User: The target is a PPOX class F420-dependent oxidoreductase from Gammaproteobacteria: MTDPMAQSDLDSDPAHPPEFASAECINLVTRRRNGAEVATPVWFVPWNDKVCLRTATRFGKVKRLRNDPLVRYAACDWDGKVSGPWLEGRAELILATDARATAIDRLLDARYGERRAEMNRLMQAEGMEPIFIAITADAP

The starting binder is a nanobody: QVQLQESGGGLVQPGGSLRLSCAASGSISSYLFMGWYRQPPGKQREWVATIFNDGLTVYADSVKGRFAISRDNAKNTVYLQMNDLKPEDTAVYYCNAQETIKSSWGQGTQVTVSS

Predicted structure:
Amino acid sequence: MTDPMAQSDLDSDPAHPPEFASAECINLVTRRRNGAEVATPVWFVPWNDKVCLRTATRFGKVKRLRNDPLVRYAACDWDGKVSGPWLEGRAELILATDARATAIDRLLDARYGERRAEMNRLMQAEGMEPIFIAITADAP
Amino acid sequence: QVQLQESGGGLVQPGGSLRLSCAASGSISSYLFMGWYRQPPGKQREWVATIFNDGLTVYADSVKGRFAISRDNAKNTVYLQMNDLKPEDTAVYYCNAQETIKSSWGQGTQVTVSS
Repeated sequence: MTDPMAQSDLDSDPAHPPEFASAECINLVTRRRNGAEVATPVWFVPWNDKVCLRTATRFGKVKRLRNDPLVRYAACDWDGKVSGPWLEGRAELILATDARATAIDRLLDARYGERRAEMNRLMQAEGMEPIFIAITADAP
Repeated sequence: QVQLQESGGGLVQPGGSLRLSCAASGSISSYLFMGWYRQPPGKQREWVATIFNDGLTVYADSVKGRFAISRDNAKNTVYLQMNDLKPEDTAVYYCNAQETIKSSWGQGTQVTVSS
């Protein structure tokens, strides 16, 4: 019989420091072919032991991830001010037609509320094609 | 925070059926979604199926058409009906209840599909 308190702790992500639970964003670092790093603050949710987010196919981070899926990321505020340690990980691109996208999208809606609902309406009005990213942290 | 307990696992022949249950210690109706995941031997845990608080269901491609997730809010229980089972469905099956940031996991129930 396992400790009931130990079962309730399974919802925490042991690969991610506690700052991720309270941070508004992650600062996501993707790499150009020449190795140059590009940092962008992005909204995120934890799901299936991963850090997940939505973006659009036409943004540079997506092109960079198609070339190099290795990333660095850290908990940060809306302005990108980092509040915890940097992690290394690998990003997977998830098409909007993938069933996983629905879970990620609903989690993001629940976390960010009307600000995100407005952003989604603007993206749809601009004809932007959504795409999702799931980041698996490297082993410690 | 809700506590979850899976049951209904066991040994079954290929082509057979099992129904898994996930009993919750409290109300499940307010969670954003409930889901089933599985961890095959020697592999990472993978998502199987989700039922949202509005009743929408979504499934991994590998189980679509064979598995059905459902819930009974009065009994605070989520089910996974597994039909046409295959050896590759062999795994420990976990129930999950998800809020925006936090989730609760059960201890798992073993399903073994072997001829």

Where do they meet?

Advisor: The site centers on a helical stretch of the target from Ala99 to Arg111, along with helical Phe20 and Ala21, strand residues Pro46 and Trp47, and loop residues Asn48 and Asp49. The nanobody, numbered sequentially, uses all three CDRs and some framework. Every structure and effect here is computed by prediction, and none is measured.

User: What does mutating the binder's serine 103 to leucine do?

Advisor: The predicted effect is negative. Ser103, in CDR3, only grazes the target's Ser8 and Leu10, and the leucine variant has no reliable pose. Such faint contacts don't explain the loss.

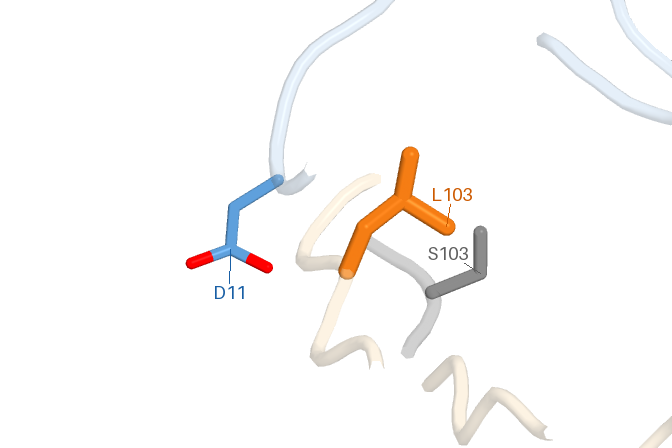
Serine 103 to leucine near the target's Asp11, with the old side chain gray, the new one orange and target residues blue. Here and below, any dashes link polar atoms that lie close in one sampled model; the text goes by what most predictions agree on, which may be fewer bonds.

User: And leucine 56 to valine in CDR2?

Advisor: It ranks worse. Leu56 brushes the target's Thr102 and Arg106, while with valine the placement becomes uncertain. The shorter side chain may not reach the helix.

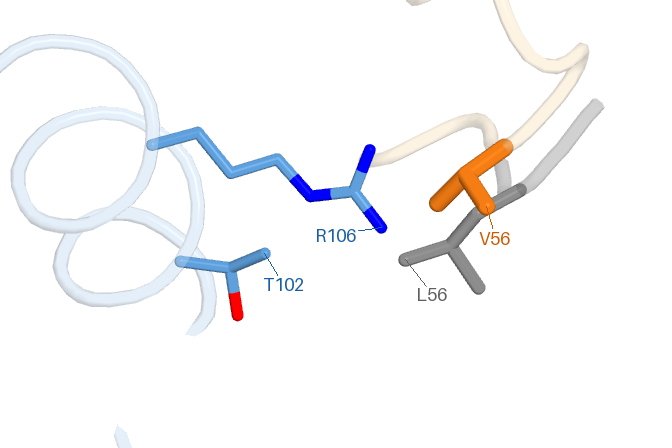
Leucine 56 to valine, with the target's Thr102 and Arg106.

User: What about threonine 100 to valine in CDR3?

Advisor: This is predicted to improve binding, and it becomes the working design. Both side chains rest against the target's Ala110 and Arg111. Valine keeps the shape but swaps a hydroxyl for a methyl, which probably suits alanine and the hydrocarbon part of arginine.

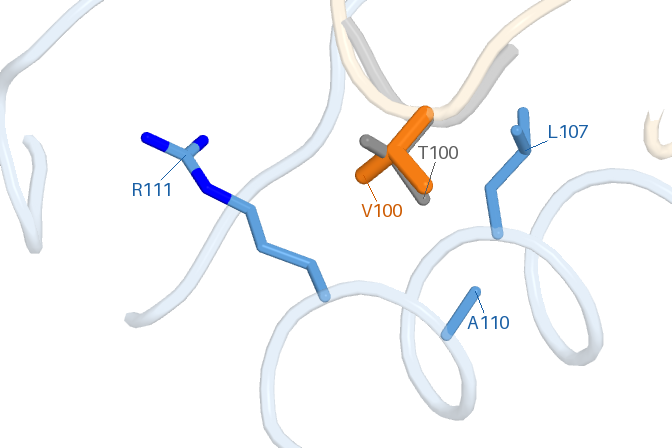
Threonine 100 to valine, with the target's Leu107, Ala110 and Arg111.

User: Then valine 100 to leucine?

Advisor: It comes out far behind in the prediction. Valine's fit against the target's Ala110 and Arg111 gives way to an uncertain pose, suggesting little room for a longer side chain.

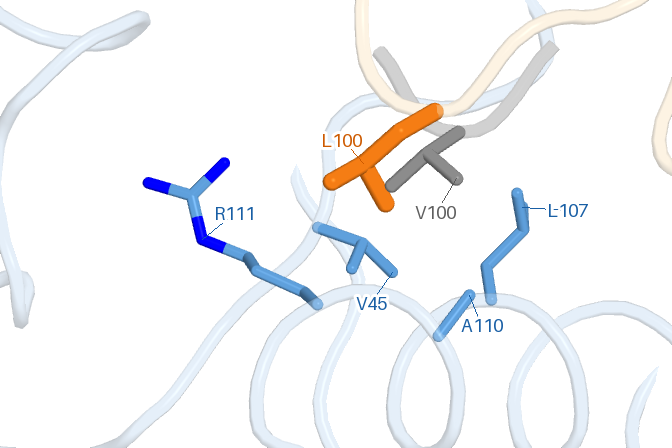
Valine 100 to leucine, with the target's Val45, Leu107, Ala110 and Arg111.

User: How does aspartate 54 to serine fare?

Advisor: It is predicted to bind far worse. Asp54, in CDR2, forms a salt bridge with the target's Arg106. Neutral serine cannot, which may be why the variant has no dependable placement.

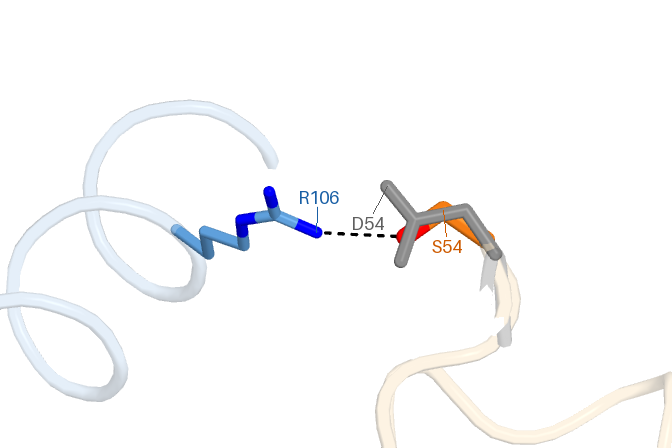
Aspartate 54 to serine, with the target's Arg106.

User: Isoleucine 101 to tyrosine?

Advisor: The predicted effect is strongly negative. Ile101, in CDR3, nestles among the target's Ala21, Pro46 and Arg111. Tyrosine yields no trustworthy pose, perhaps because its ring is too large for that spot.

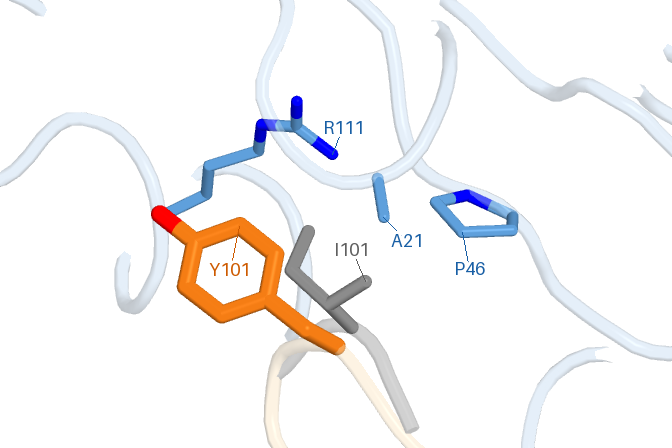
Isoleucine 101 to tyrosine, with the target's Ala21, Pro46 and Arg111.

User: What happens with glutamate 99 to asparagine?

Advisor: It ranks far worse. Glu99 hardly reaches the target's Leu107, yet asparagine leaves the pose unresolved. The contacts don't account for this, though the shape of CDR3 might be affected.

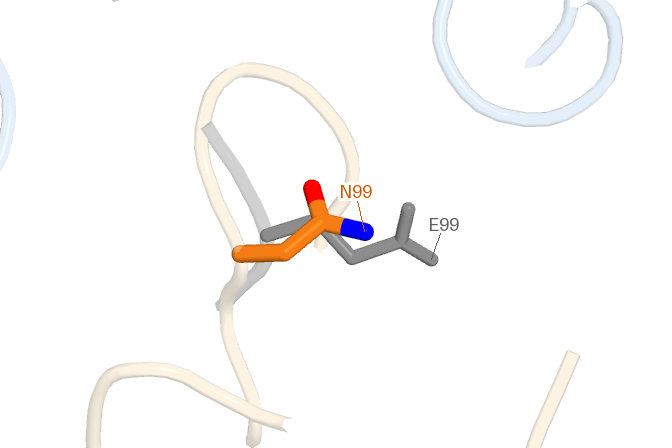
Glutamate 99 to asparagine, with no target residue close enough to draw.

User: And phenylalanine 33 to tyrosine in CDR1?

Advisor: That is predicted to impair binding. Phe33 lies against the target's Trp47, Ala103 and Leu107. Tyrosine loses Ala103, and the pose shifts. The binder's Trp47, Phe52 and Leu56 gain contacts, but others go, including the hydrogen bond from its Tyr37 to the target's Trp47. The added hydroxyl probably crowds this largely nonpolar patch.

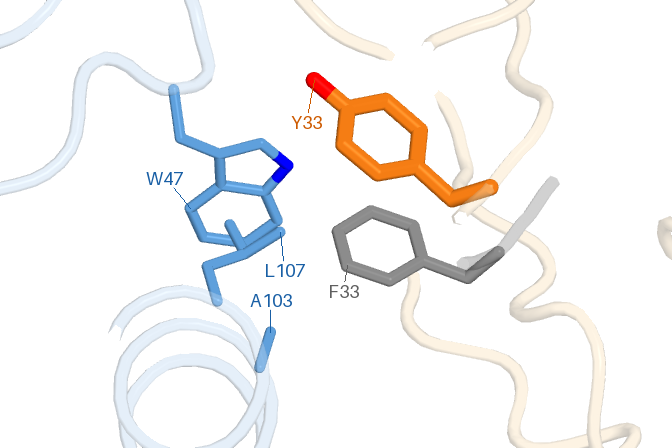
Phenylalanine 33 to tyrosine, with the target's Trp47, Ala103 and Leu107.

User: What about valine 100 to phenylalanine?

Advisor: The variant is predicted to bind far worse. Valine fits beside the target's Ala110 and Arg111, whereas the ring leaves no convincing pose. As with leucine, size is the likely problem.

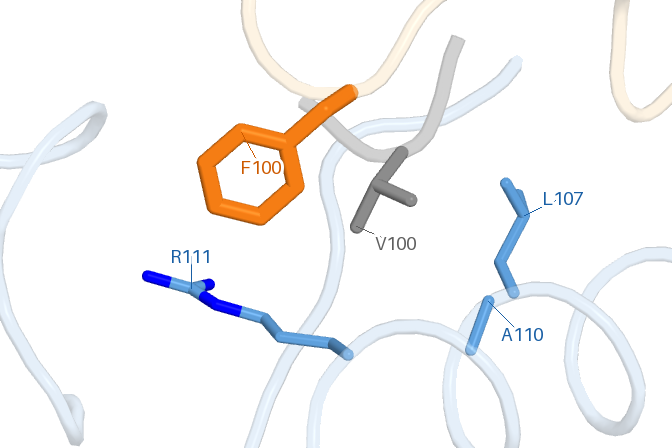
Valine 100 to phenylalanine, laid onto the earlier design's pose, with the target's Leu107, Ala110 and Arg111.

User: Phenylalanine 52 to glutamate?

Advisor: It falls far behind in the prediction. Phe52, in CDR2, covers the target's Thr102, Ala103 and Arg106, and glutamate gives no reliable arrangement. Even beside an arginine, a negative charge apparently cannot replace that broad nonpolar surface.

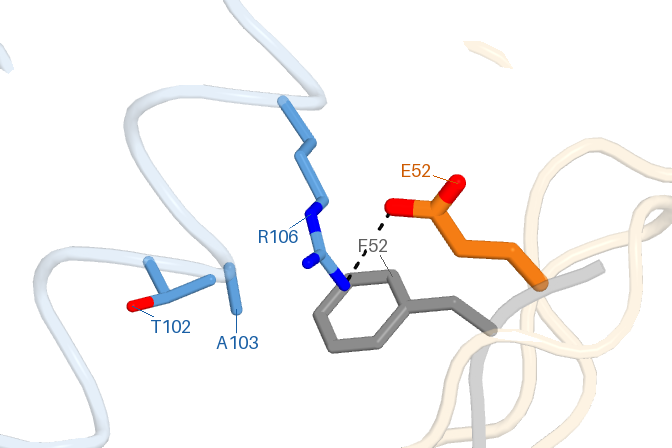
Phenylalanine 52 to glutamate, with the target's Thr102, Ala103 and Arg106.

User: How about valine 100 to tyrosine?

Advisor: This ranks far worse. Valine's seat on the target's Ala110 and Arg111 again gives way to an uncertain pose. Polar tip or not, a large side chain seems not to fit.

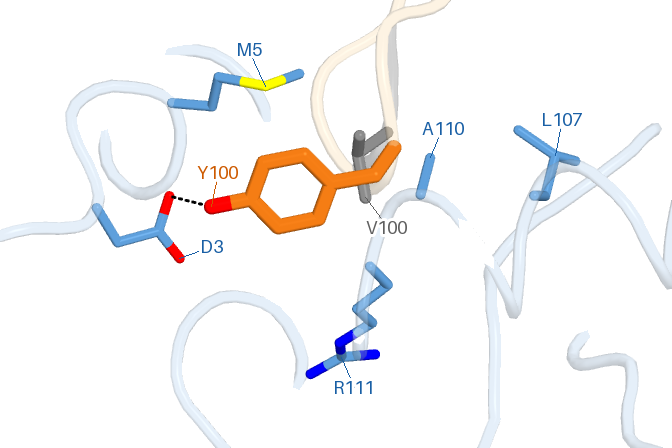
Valine 100 to tyrosine, with the target's Asp3, Met5, Leu107, Ala110 and Arg111.

User: And tyrosine 59 to histidine in CDR2?

Advisor: The predicted effect is about neutral, so the working design keeps tyrosine. Either residue only skims the target's Ala99, so little seems at stake. A new contact between the binder's Trp105 and the target's Asp11 brings no evident benefit.

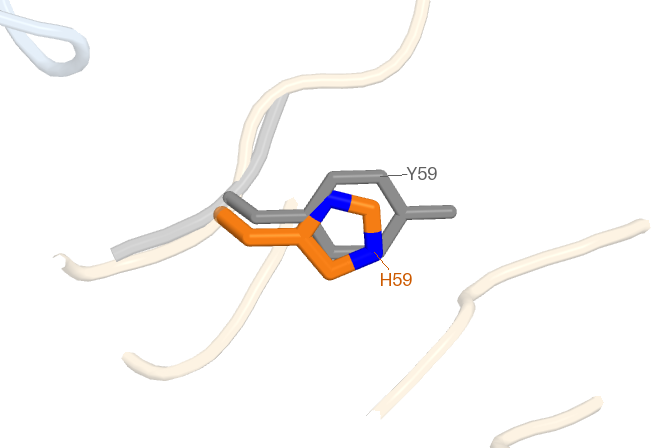
Tyrosine 59 to histidine, with no target residue close enough to draw.

User: What does the binder's lysine 102 to threonine do?

Advisor: It comes out ahead in the prediction and joins Val100 in the working design. In CDR3, Lys102 by now only grazes the target's Asp11, and threonine makes no lasting contact with the target. The contacts leave the gain unexplained.

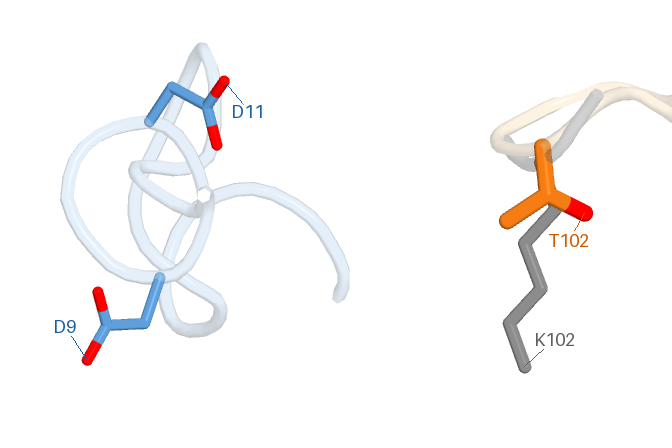
Lysine 102 to threonine, with the target's Asp9 and Asp11.

User: Phenylalanine 33 to methionine?

Advisor: The variant is predicted to bind far better, and the mutation is carried forward. Methionine keeps phenylalanine's contacts with the target's Ala103 and Leu107 but gives up its Trp47. The binder's Leu32 moves from Ala110 to Leu107, while Leu56 settles against Arg106 and Val58 against Thr102. A slimmer, flexible side chain may let the binder sit more snugly on the helix, consistent with bulkier tyrosine doing worse.

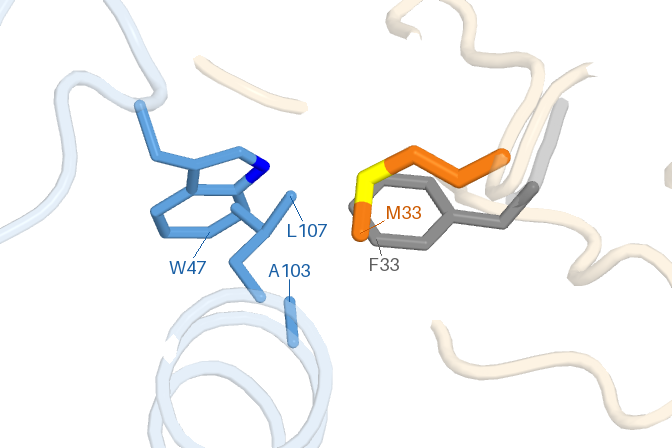
Phenylalanine 33 to methionine, with the target's Trp47, Ala103 and Leu107.

User: What about leucine 56 to phenylalanine?

Advisor: It ranks worse. Both residues lean on the target's Arg106, but with the ring, the binder's Met33 trades Ala103 for the target's Trp47, and Phe52 loses the target's Thr102. With valine also behind, leucine's intermediate size seems the better fit.

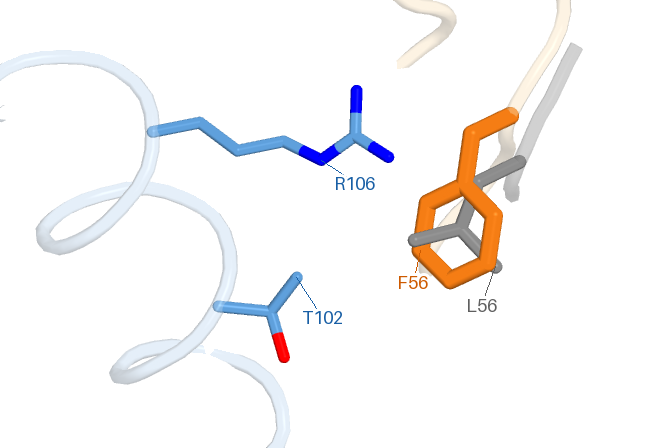
Leucine 56 to phenylalanine, with the target's Thr102 and Arg106.

User: And aspartate 54 to phenylalanine?

Advisor: This is predicted to impair binding severely. The ring still touches the target's Arg106, but the salt bridge is gone. The binder's Leu56 loses Arg106, and Met33 slips from Ala103 to the target's Trp47. Together with the serine result, this suggests that the charge matters.

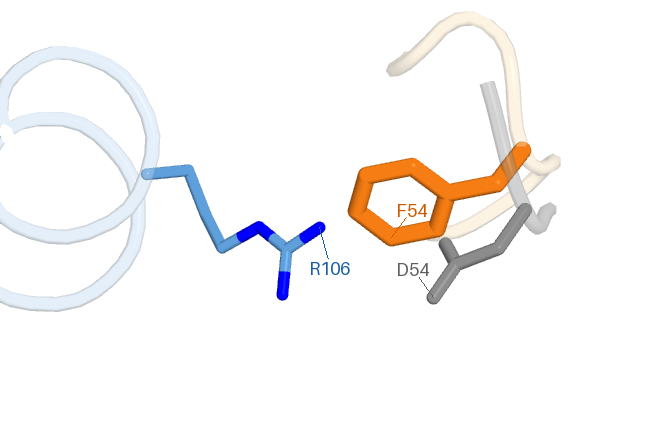
Aspartate 54 to phenylalanine, with the target's Arg106.

User: Which design is best overall?

Advisor: The one combining threonine 100 to valine, lysine 102 to threonine and phenylalanine 33 to methionine. It ranks far better than the start, with a confidently predicted interface.

Its sequence is: QVQLQESGGGLVQPGGSLRLSCAASGSISSYLMMGWYRQPPGKQREWVATIFNDGLTVYADSVKGRFAISRDNAKNTVYLQMNDLKPEDTAVYYCNAQEVITSSWGQGTQVTVSS

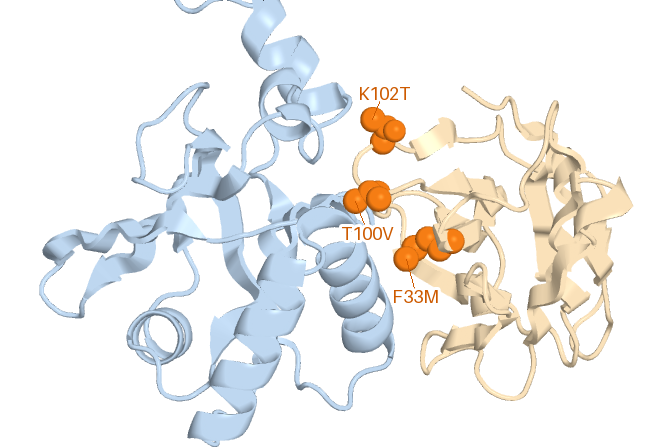
The whole final complex, with the target pale blue, the binder pale orange and side chains that differ from the start as orange spheres.

User: So what does this target want from a binder?

Advisor: The predictions favor well-fitted nonpolar side chains along the target's helix. That means flexible Met33 against Ala103 and Leu107, aromatic Phe52 over Thr102, Ala103 and Arg106, medium-sized Leu56 beside Arg106, and small Val100 against Ala110 and Arg111. They also favor Ile101 among the target's Ala21, Pro46 and Arg111, and a negative charge at binder position 54 to pair with Arg106.

The modelled interface also includes hydrogen bonds from the binder's Tyr37 to the target's Trp47 and from Gln98 to the backbone of Pro46, a salt bridge from Arg45 to Asp49, and packing by the binder's Leu32, Trp47 and Val58. No variant tests these positions.

In the binder, the predictions disfavor larger residues at 100, tyrosine at 33 or 101, glutamate at 52, valine or phenylalanine at 56, and loss of the charge at 54. Even CDR3 positions with little target contact call for care, since Glu99, Thr102 and Ser103 are each predicted to do better than the alternative tried.